Fitting a nanobody to a surface of mixed charge and grease

A protein surface that interleaves charged and hydrophobic side chains poses a chemical problem: a binder must cover the greasy groups without stranding the charges away from water. The site considered here, on a ribosomal protein/NADH dehydrogenase domain-containing protein from Acytosteliales, is such a surface. Its strands and an adjoining loop set lysines and glutamates among isoleucine, valine, methionine and phenylalanine. All structures and binding effects described here are computed, and none has been measured.

The target, possibly a single domain of the protein, has this sequence: MQRFYKVLDLPKPKQYSALYKAYCMQKIYLYNTEKITFITSKYGKDVTGSRMFKYTYLEPFKYWNSDVQFEEKKMISGEPGVEIKKVDGTVHFIAGRGKTADQLITEVLEKADGKKINVNIPDY

The binder is a 115-residue nanobody that starts as: QVQLQESGGGLVQAGGSLRLSCAVSGITVSDAFLYWYRQAPGKQRELVAIILFLGFTTYADSAKGRFTISRDNTKNTVYLQMDNLKPEDTAVYYCNAVLPYGEYWGQGTQVTVSS

The predicted pose of the binder on its target:
């Protein structure tokens, strides 16, 4: 399990209801999207943003989008970023080098037809 | 053992076409970043084309509109279709694969474009 709750500045959830609350803070539906590949690089300049993007969004994406395929590729070097395949067969790549996770999510939502759902998160 | 073997180079007239092949063994091409590079005499090796995991492609400015990188997963082979060739395309062309655990190069294939 990815530790996405840490990047949301949340304590480690001890129960499923606390984990569900953390998922609700990143409730995003992806439309017209077949597959997303998260690409991180071990070496190279300015590769941290792609790593933080994966830590923040991979698990919530999986939770809310069971019909979308998600893959992570940890590469020794090369081009970190996000590769998106749409259901019509078109493919997009969003370069991650030099970008923060916040910059990446903006571009990813545009290409993956993503819609963030704001939820009222009650106490446990 | 990972091996990359380029083929399809040769001598061609300006305006002509060539299709380079890179036969790959020891890995599955869909698991790698796949690149074509070239190196002309006395020049630095330069990137020509990239193909990513889901099929995204990008090209150096000098290759855009003339060259097409592709991948055949069933033959485990990467291609570079080169159209409208120019004398400045004369170089040794190299196939390169980058994986989670390493980076591999072919031996190169010579492309010579006569005017």
């Amino acid at each position: 399990m990815q530790r996405f709750y840490k990047v949301l500045d949340l304590p480690k959830p001890k129960q499923y209801s606390a984990l569900y609350k953390a998922y609700c803070m990143q409730k995003i539906y992806l439309y017209n999207t077949e597959k997303i590949t998260f690409i991180t690089s071990k070496y190279g300049k300015d590769v941290t943003g792609s790593r933080m993007f994966k830590y923040t969004y991979l698990e919530p994406f999986k939770y809310w989008n069971s019909d979308v395929q998600f893959e992570e590729k940890k590469m020794i070097s090369g081009e970190p970023g996000v590769e998106i395949k749409k259901v019509d067969g078109t493919v997009h790549f969003i370069a991650g080098r030099g970008k923060t996770a916040d910059q990446l999510i903006t571009e990813v939502l545009e290409k993956a037809d993503g819609k963030k759902i704001n939820v009222n998160i009650p106490d446990y | 053992q990972v091996q990359l073997q380029e083929s399809g180079g040769g001598l061609v007239q300006a305006g002509g076409s060539l299709r380079l092949s890179c036969a790959v063994s020891g890995i599955t091409v869909s698991d790698a970043f796949l690149y074509w590079y070239r190196q002309a005499p006395g020049k630095q090796r330069e990137l020509v084309a990239i193909i990513l995991f889901l099929g995204f492609t990008t090209y150096a400015d000098s290759a855009k509109g003339r060259f097409t990188i592709s991948r055949d997963n069933t033959k485990n082979t990467v291609y570079l279709q080169m159209d409208n060739l120019k004398p400045e395309d004369t170089a040794v062309y190299y196939c390169n694969a980058v994986l989670p655990y390493g980076e591999y190069w072919g031996q190169g294939t010579q492309v010579t474009v006569s005017s």

Residues are numbered sequentially along each chain, without an antibody numbering scheme. In the starting model, the binder's CDR2 loop (including positions 52 to 56) lies against the target's strands around Glu83. Its CDR1 reaches target Lys73 and Met75, and its CDR3 runs beside target Lys74 to Ile76. Each mutant is made from, and compared with, the best design so far, called the incumbent.

The first mutant combines L52P in CDR2 with P100R in CDR3, and it ranks far worse. In the incumbent, Leu52 packs against the target's Glu83 and Phe93, and Pro100 against its Lys74 and Met75. The mutant has no reliable modelled pose, so its contacts cannot be read. Proline may distort CDR2, or arginine may be repelled by Lys74, but the pair does not separate these possibilities.

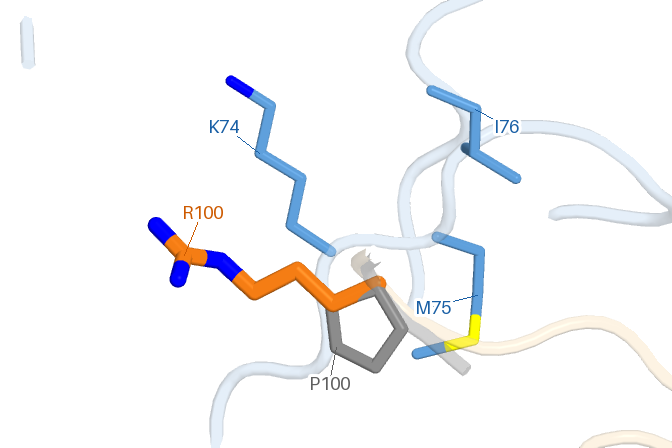
P100R near target Lys74, Met75 and Ile76, with the old side chain gray, the new one orange and the target's residues blue. In every panel, a dashed line is a polar contact in that particular model; the description keeps to bonds found in a majority of the models.

Pairing L54F with L99K gives a much poorer predicted binder, again without a dependable pose. The binder's Leu54 rests on target Lys35 and Glu83 and makes a backbone hydrogen bond to the latter, while Leu99 bonds backbone to backbone with target Ile76. Both new residues could keep such bonds in principle, which suggests trouble with bulk or charge.

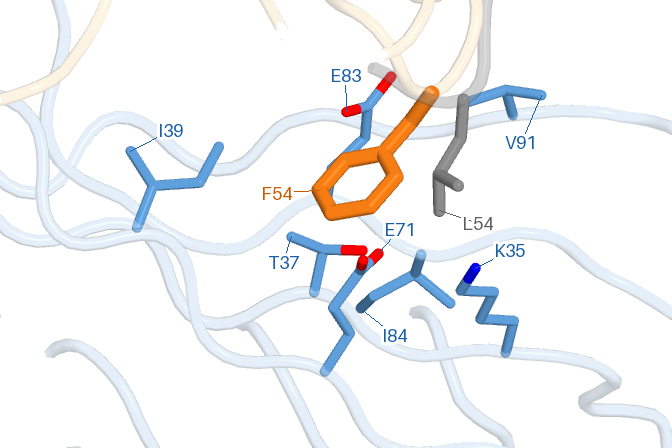
L54F, laid onto the earlier design's pose, among target residues including Lys35, Thr37, Glu83 and Ile84.

L52N, made alone, is predicted to be strongly deleterious. Asparagine is close to leucine in size but places a polar amide where a hydrocarbon lay against the target's Phe93. No convincing complex emerges, and a reasonable inference is that this position needs a nonpolar surface.

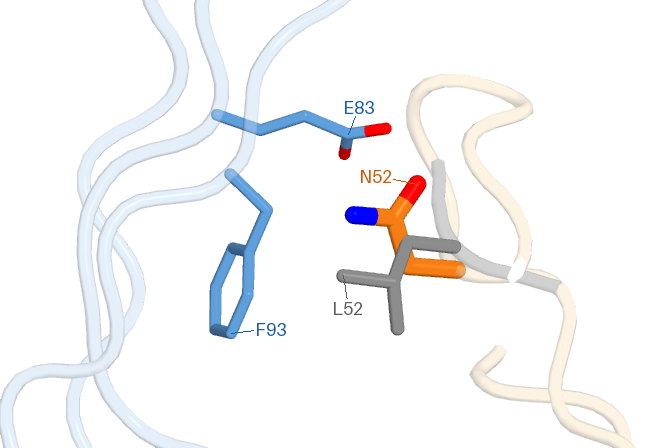
L52N, laid onto the earlier design's pose, beside target Glu83 and Phe93.

The next mutant carries L54F by itself and underperforms badly in silico, its placement on the target uncertain. This edit is therefore enough to cause a large predicted loss without L99K. Since phenylalanine is also hydrophobic, shape is the likely issue: a broad, rigid ring may not fit where leucine meets the target's Lys35 and Glu83.

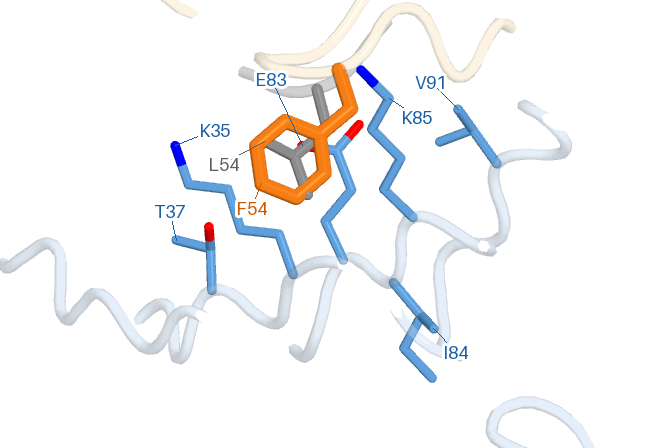
L54F beside target Lys35, Thr37, Glu83, Ile84, Lys85 and Val91.

F53D is expected to hurt greatly. The binder's Phe53 lies across target Ile39, Lys73 and Met75, and its backbone bonds to Glu83. Aspartate might seem a good partner for the lysine, but the mutant yields no trustworthy pose. A short, charged side chain probably cannot replace a ring that covers isoleucine, methionine and the hydrocarbon stem of lysine.

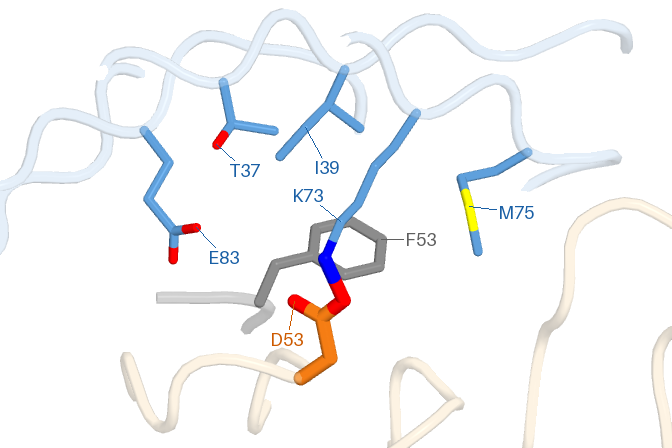
F53D beside target Thr37, Ile39, Lys73, Met75 and Glu83.

With L54D and G55L together, the design ranks worse, and its pose is unresolved. Like Leu54, the binder's Gly55 makes a backbone hydrogen bond to target Glu83. Aspartate at 54 would bring a negative charge near that glutamate, while leucine at 55 adds bulk where there was no side chain. Either could contribute.

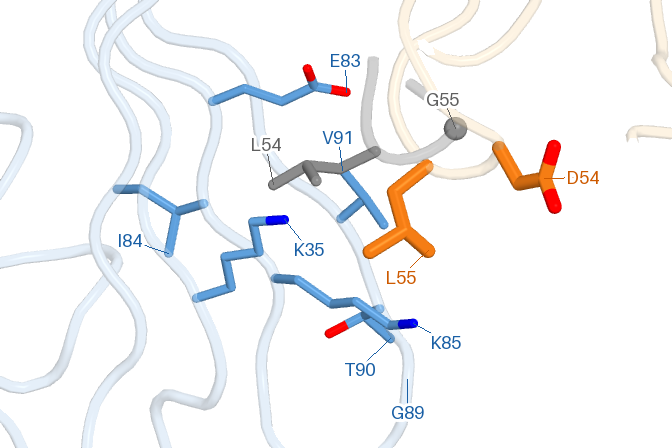
L54D and G55L, laid onto the earlier design's pose, near target Lys35, Glu83, Ile84, Lys85 and Val91.

The double edit L54I and L99I is predicted to be highly deleterious, although it only exchanges isomers. Isoleucine branches next to the backbone, and both original leucines hydrogen-bond through their backbones, to target Glu83 and Ile76 respectively. Branching might disturb either arrangement, but there is no firm pose in which to check.

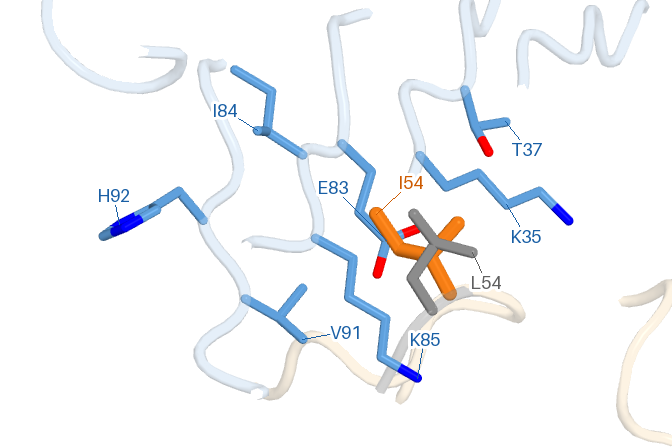
L54I, laid onto the earlier design's pose, near target Lys35, Thr37, Glu83 and Val91.

Combining L52I with G55D also produces a far poorer predicted binder that cannot be placed reliably. Isoleucine reshapes the side chain that touched the target's Phe93 and Glu83, and aspartate adds a charge at a position bonded to Glu83. This mutant alone cannot say which matters.

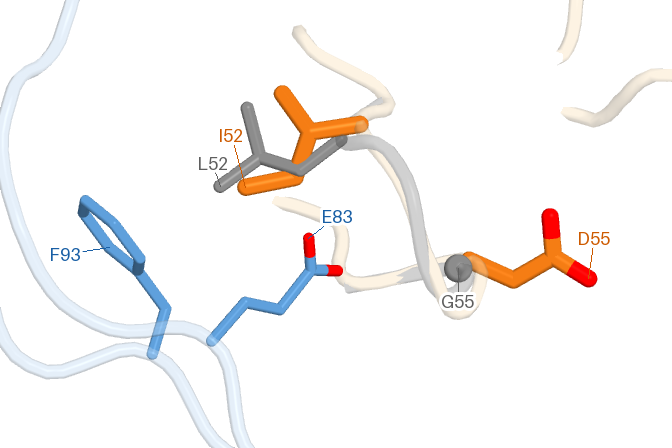
L52I and G55D, laid onto the earlier design's pose, with target Glu83 and Phe93.

L54I returns alongside G55Y, and the mutant ranks much worse. The incumbent's backbone bonds from these positions to target Glu83 cannot be confirmed, because the modelled complex is too uncertain. Both mutants containing Ile54 have fared badly, which casts suspicion on it, although the large tyrosine could be responsible here.

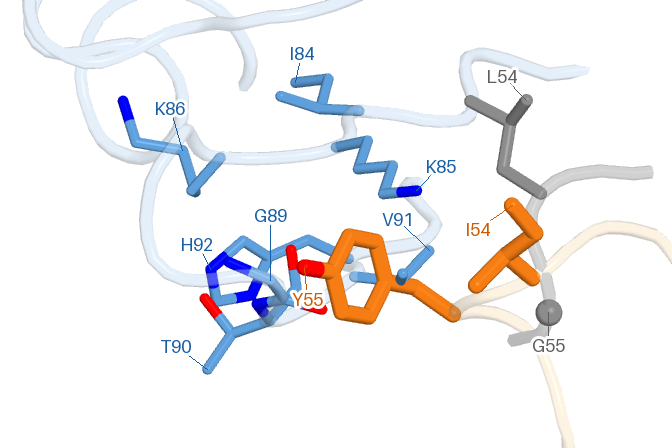
L54I and G55Y, laid onto the earlier design's pose, near target Ile84, Lys85, Thr90, Val91 and His92.

A mutant with G55S and F56I underperforms in silico and likewise lacks a clear pose. The binder's Phe56 spreads over target Glu83, Val91, His92 and Phe93, as well as bonding to Glu83 through its backbone. Isoleucine would probably cover less of this patch, though an effect of the serine cannot be excluded.

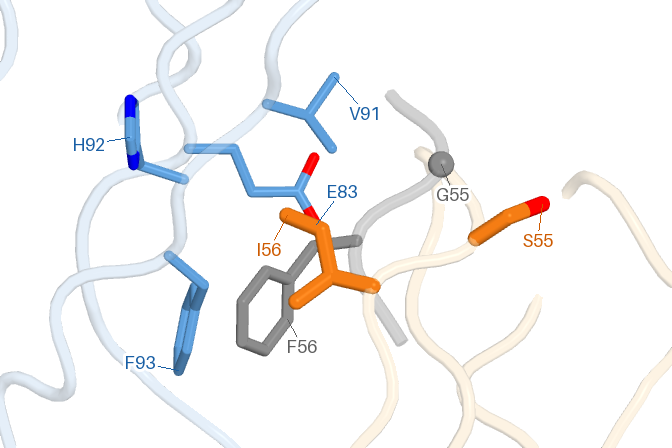
G55S and F56I with target Glu83, Val91, His92 and Phe93.

P100Q, in CDR3, is predicted to be beneficial, and this mutant becomes the incumbent. Proline touched the target's Lys74 and Met75, whereas glutamine packs only against Lys74, so added packing does not explain the gain. Replacing proline frees the backbone and restores an amide hydrogen, which may help the loop settle beside the target strand.

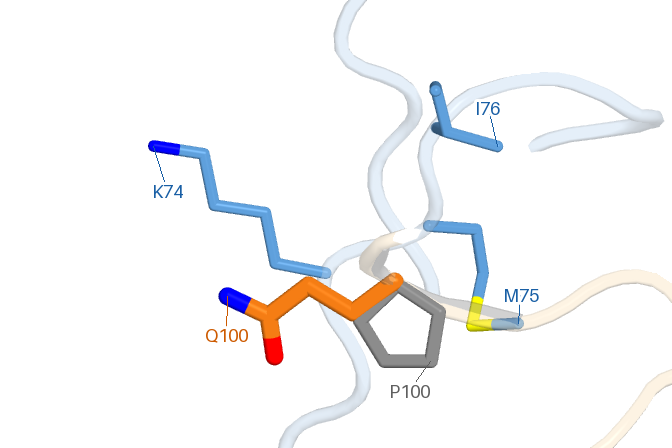
P100Q beside target Lys74, Met75 and Ile76.

Adding L52V and F53W to this new incumbent is expected to hurt severely. Valine shortens the side chain that reaches target Phe93, while tryptophan enlarges the ring lying on target Ile39, Lys73 and Met75. Without a credible pose, neither a gap nor crowding can be established, but keeping both positions hydrophobic is evidently not sufficient.

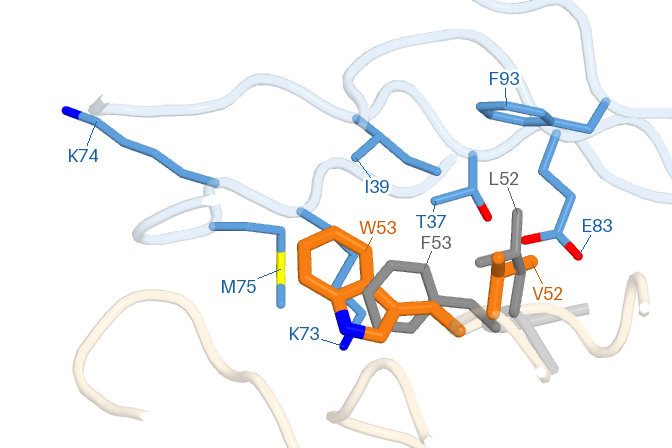
L52V and F53W, laid onto the earlier design's pose, near target Ile39, Lys73, Met75, Glu83 and Phe93.

The single edit F56T ranks far worse. Here the new contacts can be read. Threonine keeps the backbone bond to target Glu83, adds another hydrogen bond to it, and still touches Glu83 and Phe93, but it loses Val91 and His92. The extra polar bond apparently cannot repay the loss of broad aromatic coverage.

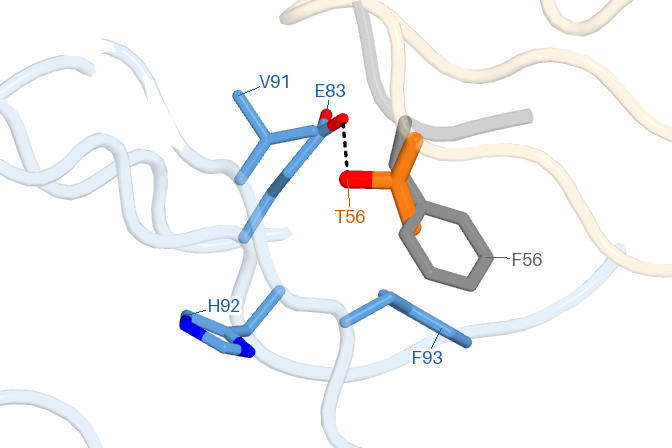
F56T beside target Glu83, Val91, His92 and Phe93.

L99M and E103I, both in CDR3, together give a better predicted binder, and both are carried forward. Methionine retains leucine's backbone pairing with target Ile76. Glu103 had no persistent contact with the target, whereas Ile103 packs against Ile76. This new hydrophobic contact is a plausible source of the gain, although neither edit is tested alone.

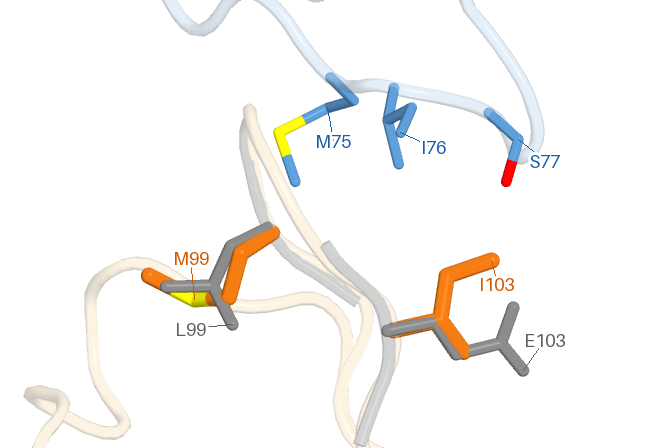
L99M and E103I near target Met75, Ile76 and Ser77.

The mutant bearing D31Y in CDR1 and G102T in CDR3 is a poorer predicted binder. Asp31 forms a salt bridge with the target's Lys73, and tyrosine gives this up for only glancing contact with Lys73 and Met75. Thr102, like the glycine before it, scarcely reaches target Ile76. The lost charge pair is the likelier cause, though threonine could also constrain the loop.

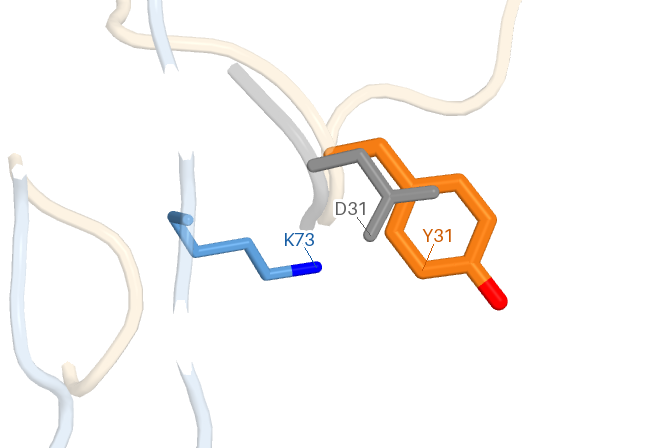
D31Y beside target Lys73.

F53P with F56I is predicted to be very deleterious, and no well-defined complex results. The edits remove both aromatic rings from CDR2, one from the target's patch around Met75 and the other from that around Phe93. Proline also lacks an amide hydrogen and may upset the backbone bonding to target Glu83.

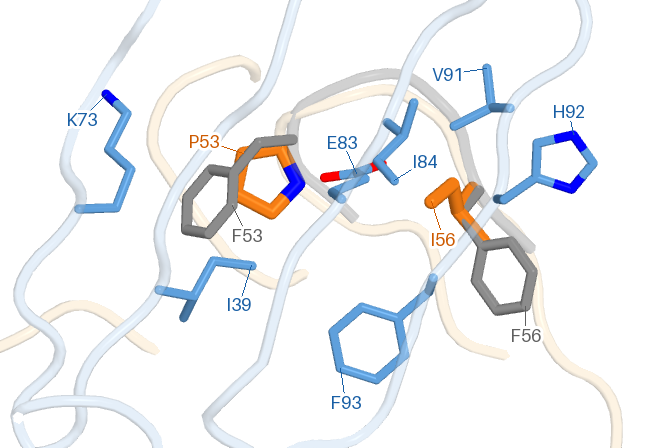
F53P and F56I, laid onto the earlier design's pose, near target Ile39, Lys73, Glu83, Val91 and Phe93.

F33I in CDR1 with F56W in CDR2 outperforms the incumbent by a wide margin in silico and takes its place. Trp56 keeps the backbone bond to target Glu83 and lays a larger ring over the same Glu83, Val91, His92 and Phe93. Phe33 touched target Ile39, Met75 and Gly78, while the smaller Ile33 touches Met75 and Glu79. The target's Glu79 also gains a hydrogen bond from the binder's Tyr35 and packing from its Leu52. Isoleucine may make room for this glutamate while tryptophan covers its own patch more fully, but the credit belongs to the pair.

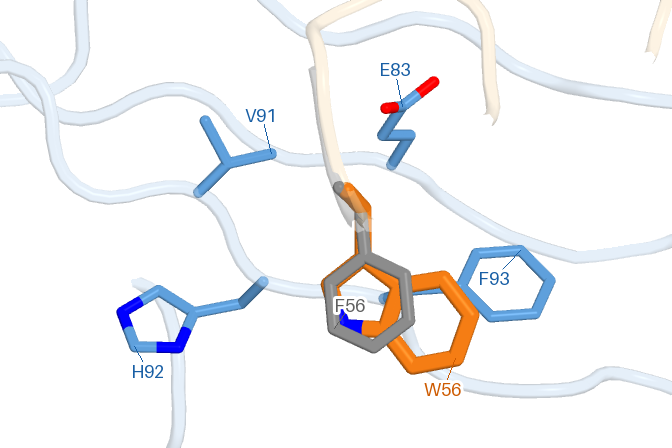
F56W beside target Glu83, Val91, His92 and Phe93.

G55D on its own is predicted to be neutral, so the incumbent keeps its glycine. Aspartate preserves the backbone bond to target Glu83 and adds no contact. Glycine is thus not indispensable here. This points to L52I as the problem in the earlier pairing with G55D, although the surrounding design has since changed.

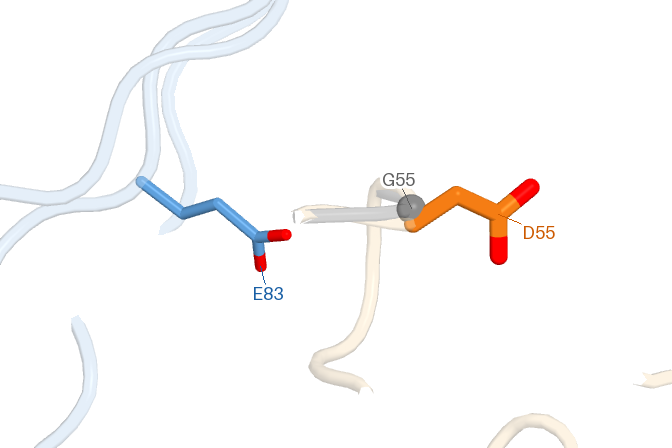
G55D beside target Glu83.

The best design overall carries F33I, F56W, L99M, P100Q and E103I. It ranks far better than the start and has a confidently predicted interface. Its sequence is: QVQLQESGGGLVQAGGSLRLSCAVSGITVSDAILYWYRQAPGKQRELVAIILFLGWTTYADSAKGRFTISRDNTKNTVYLQMDNLKPEDTAVYYCNAVMQYGIYWGQGTQVTVSS

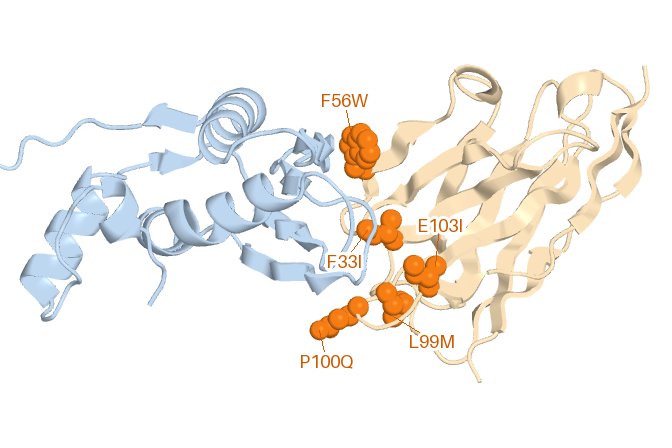
The whole final complex, with the target pale blue, the binder pale orange and the side chains that differ from the start as orange spheres.

The predictions favor a binder that holds this target through backbone hydrogen bonds flanked by well-fitted hydrophobic side chains. CDR2 carries much of the interface, with the backbone of positions 53 to 56 bonding to target Glu83. They favor leucine at 52 against target Phe93 and Glu79, phenylalanine at 53 over Ile39, Lys73 and Met75, and leucine at 54 between Lys35 and the strand bearing Glu83. Position 56 does best with a large aromatic ring across target Val91, His92 and Phe93, while 55 accepts glycine or aspartate.

Around this core, the models favor Asp31 paired with target Lys73, and Ile33 and Tyr35 meeting target Glu79. In CDR3, the favored design has Met99 and Gln100 pairing their backbones with target Ile76, and a hydrophobic Ile103 packing against it. The predictions argue against polar replacements at 52, 53 and 56, a ring at 54 and, less certainly, branching next to the backbone at 52 or 54 and loss of the acid at 31. Despite its many charges, this site appears to reward matching shape and nonpolar coverage more than added polar groups.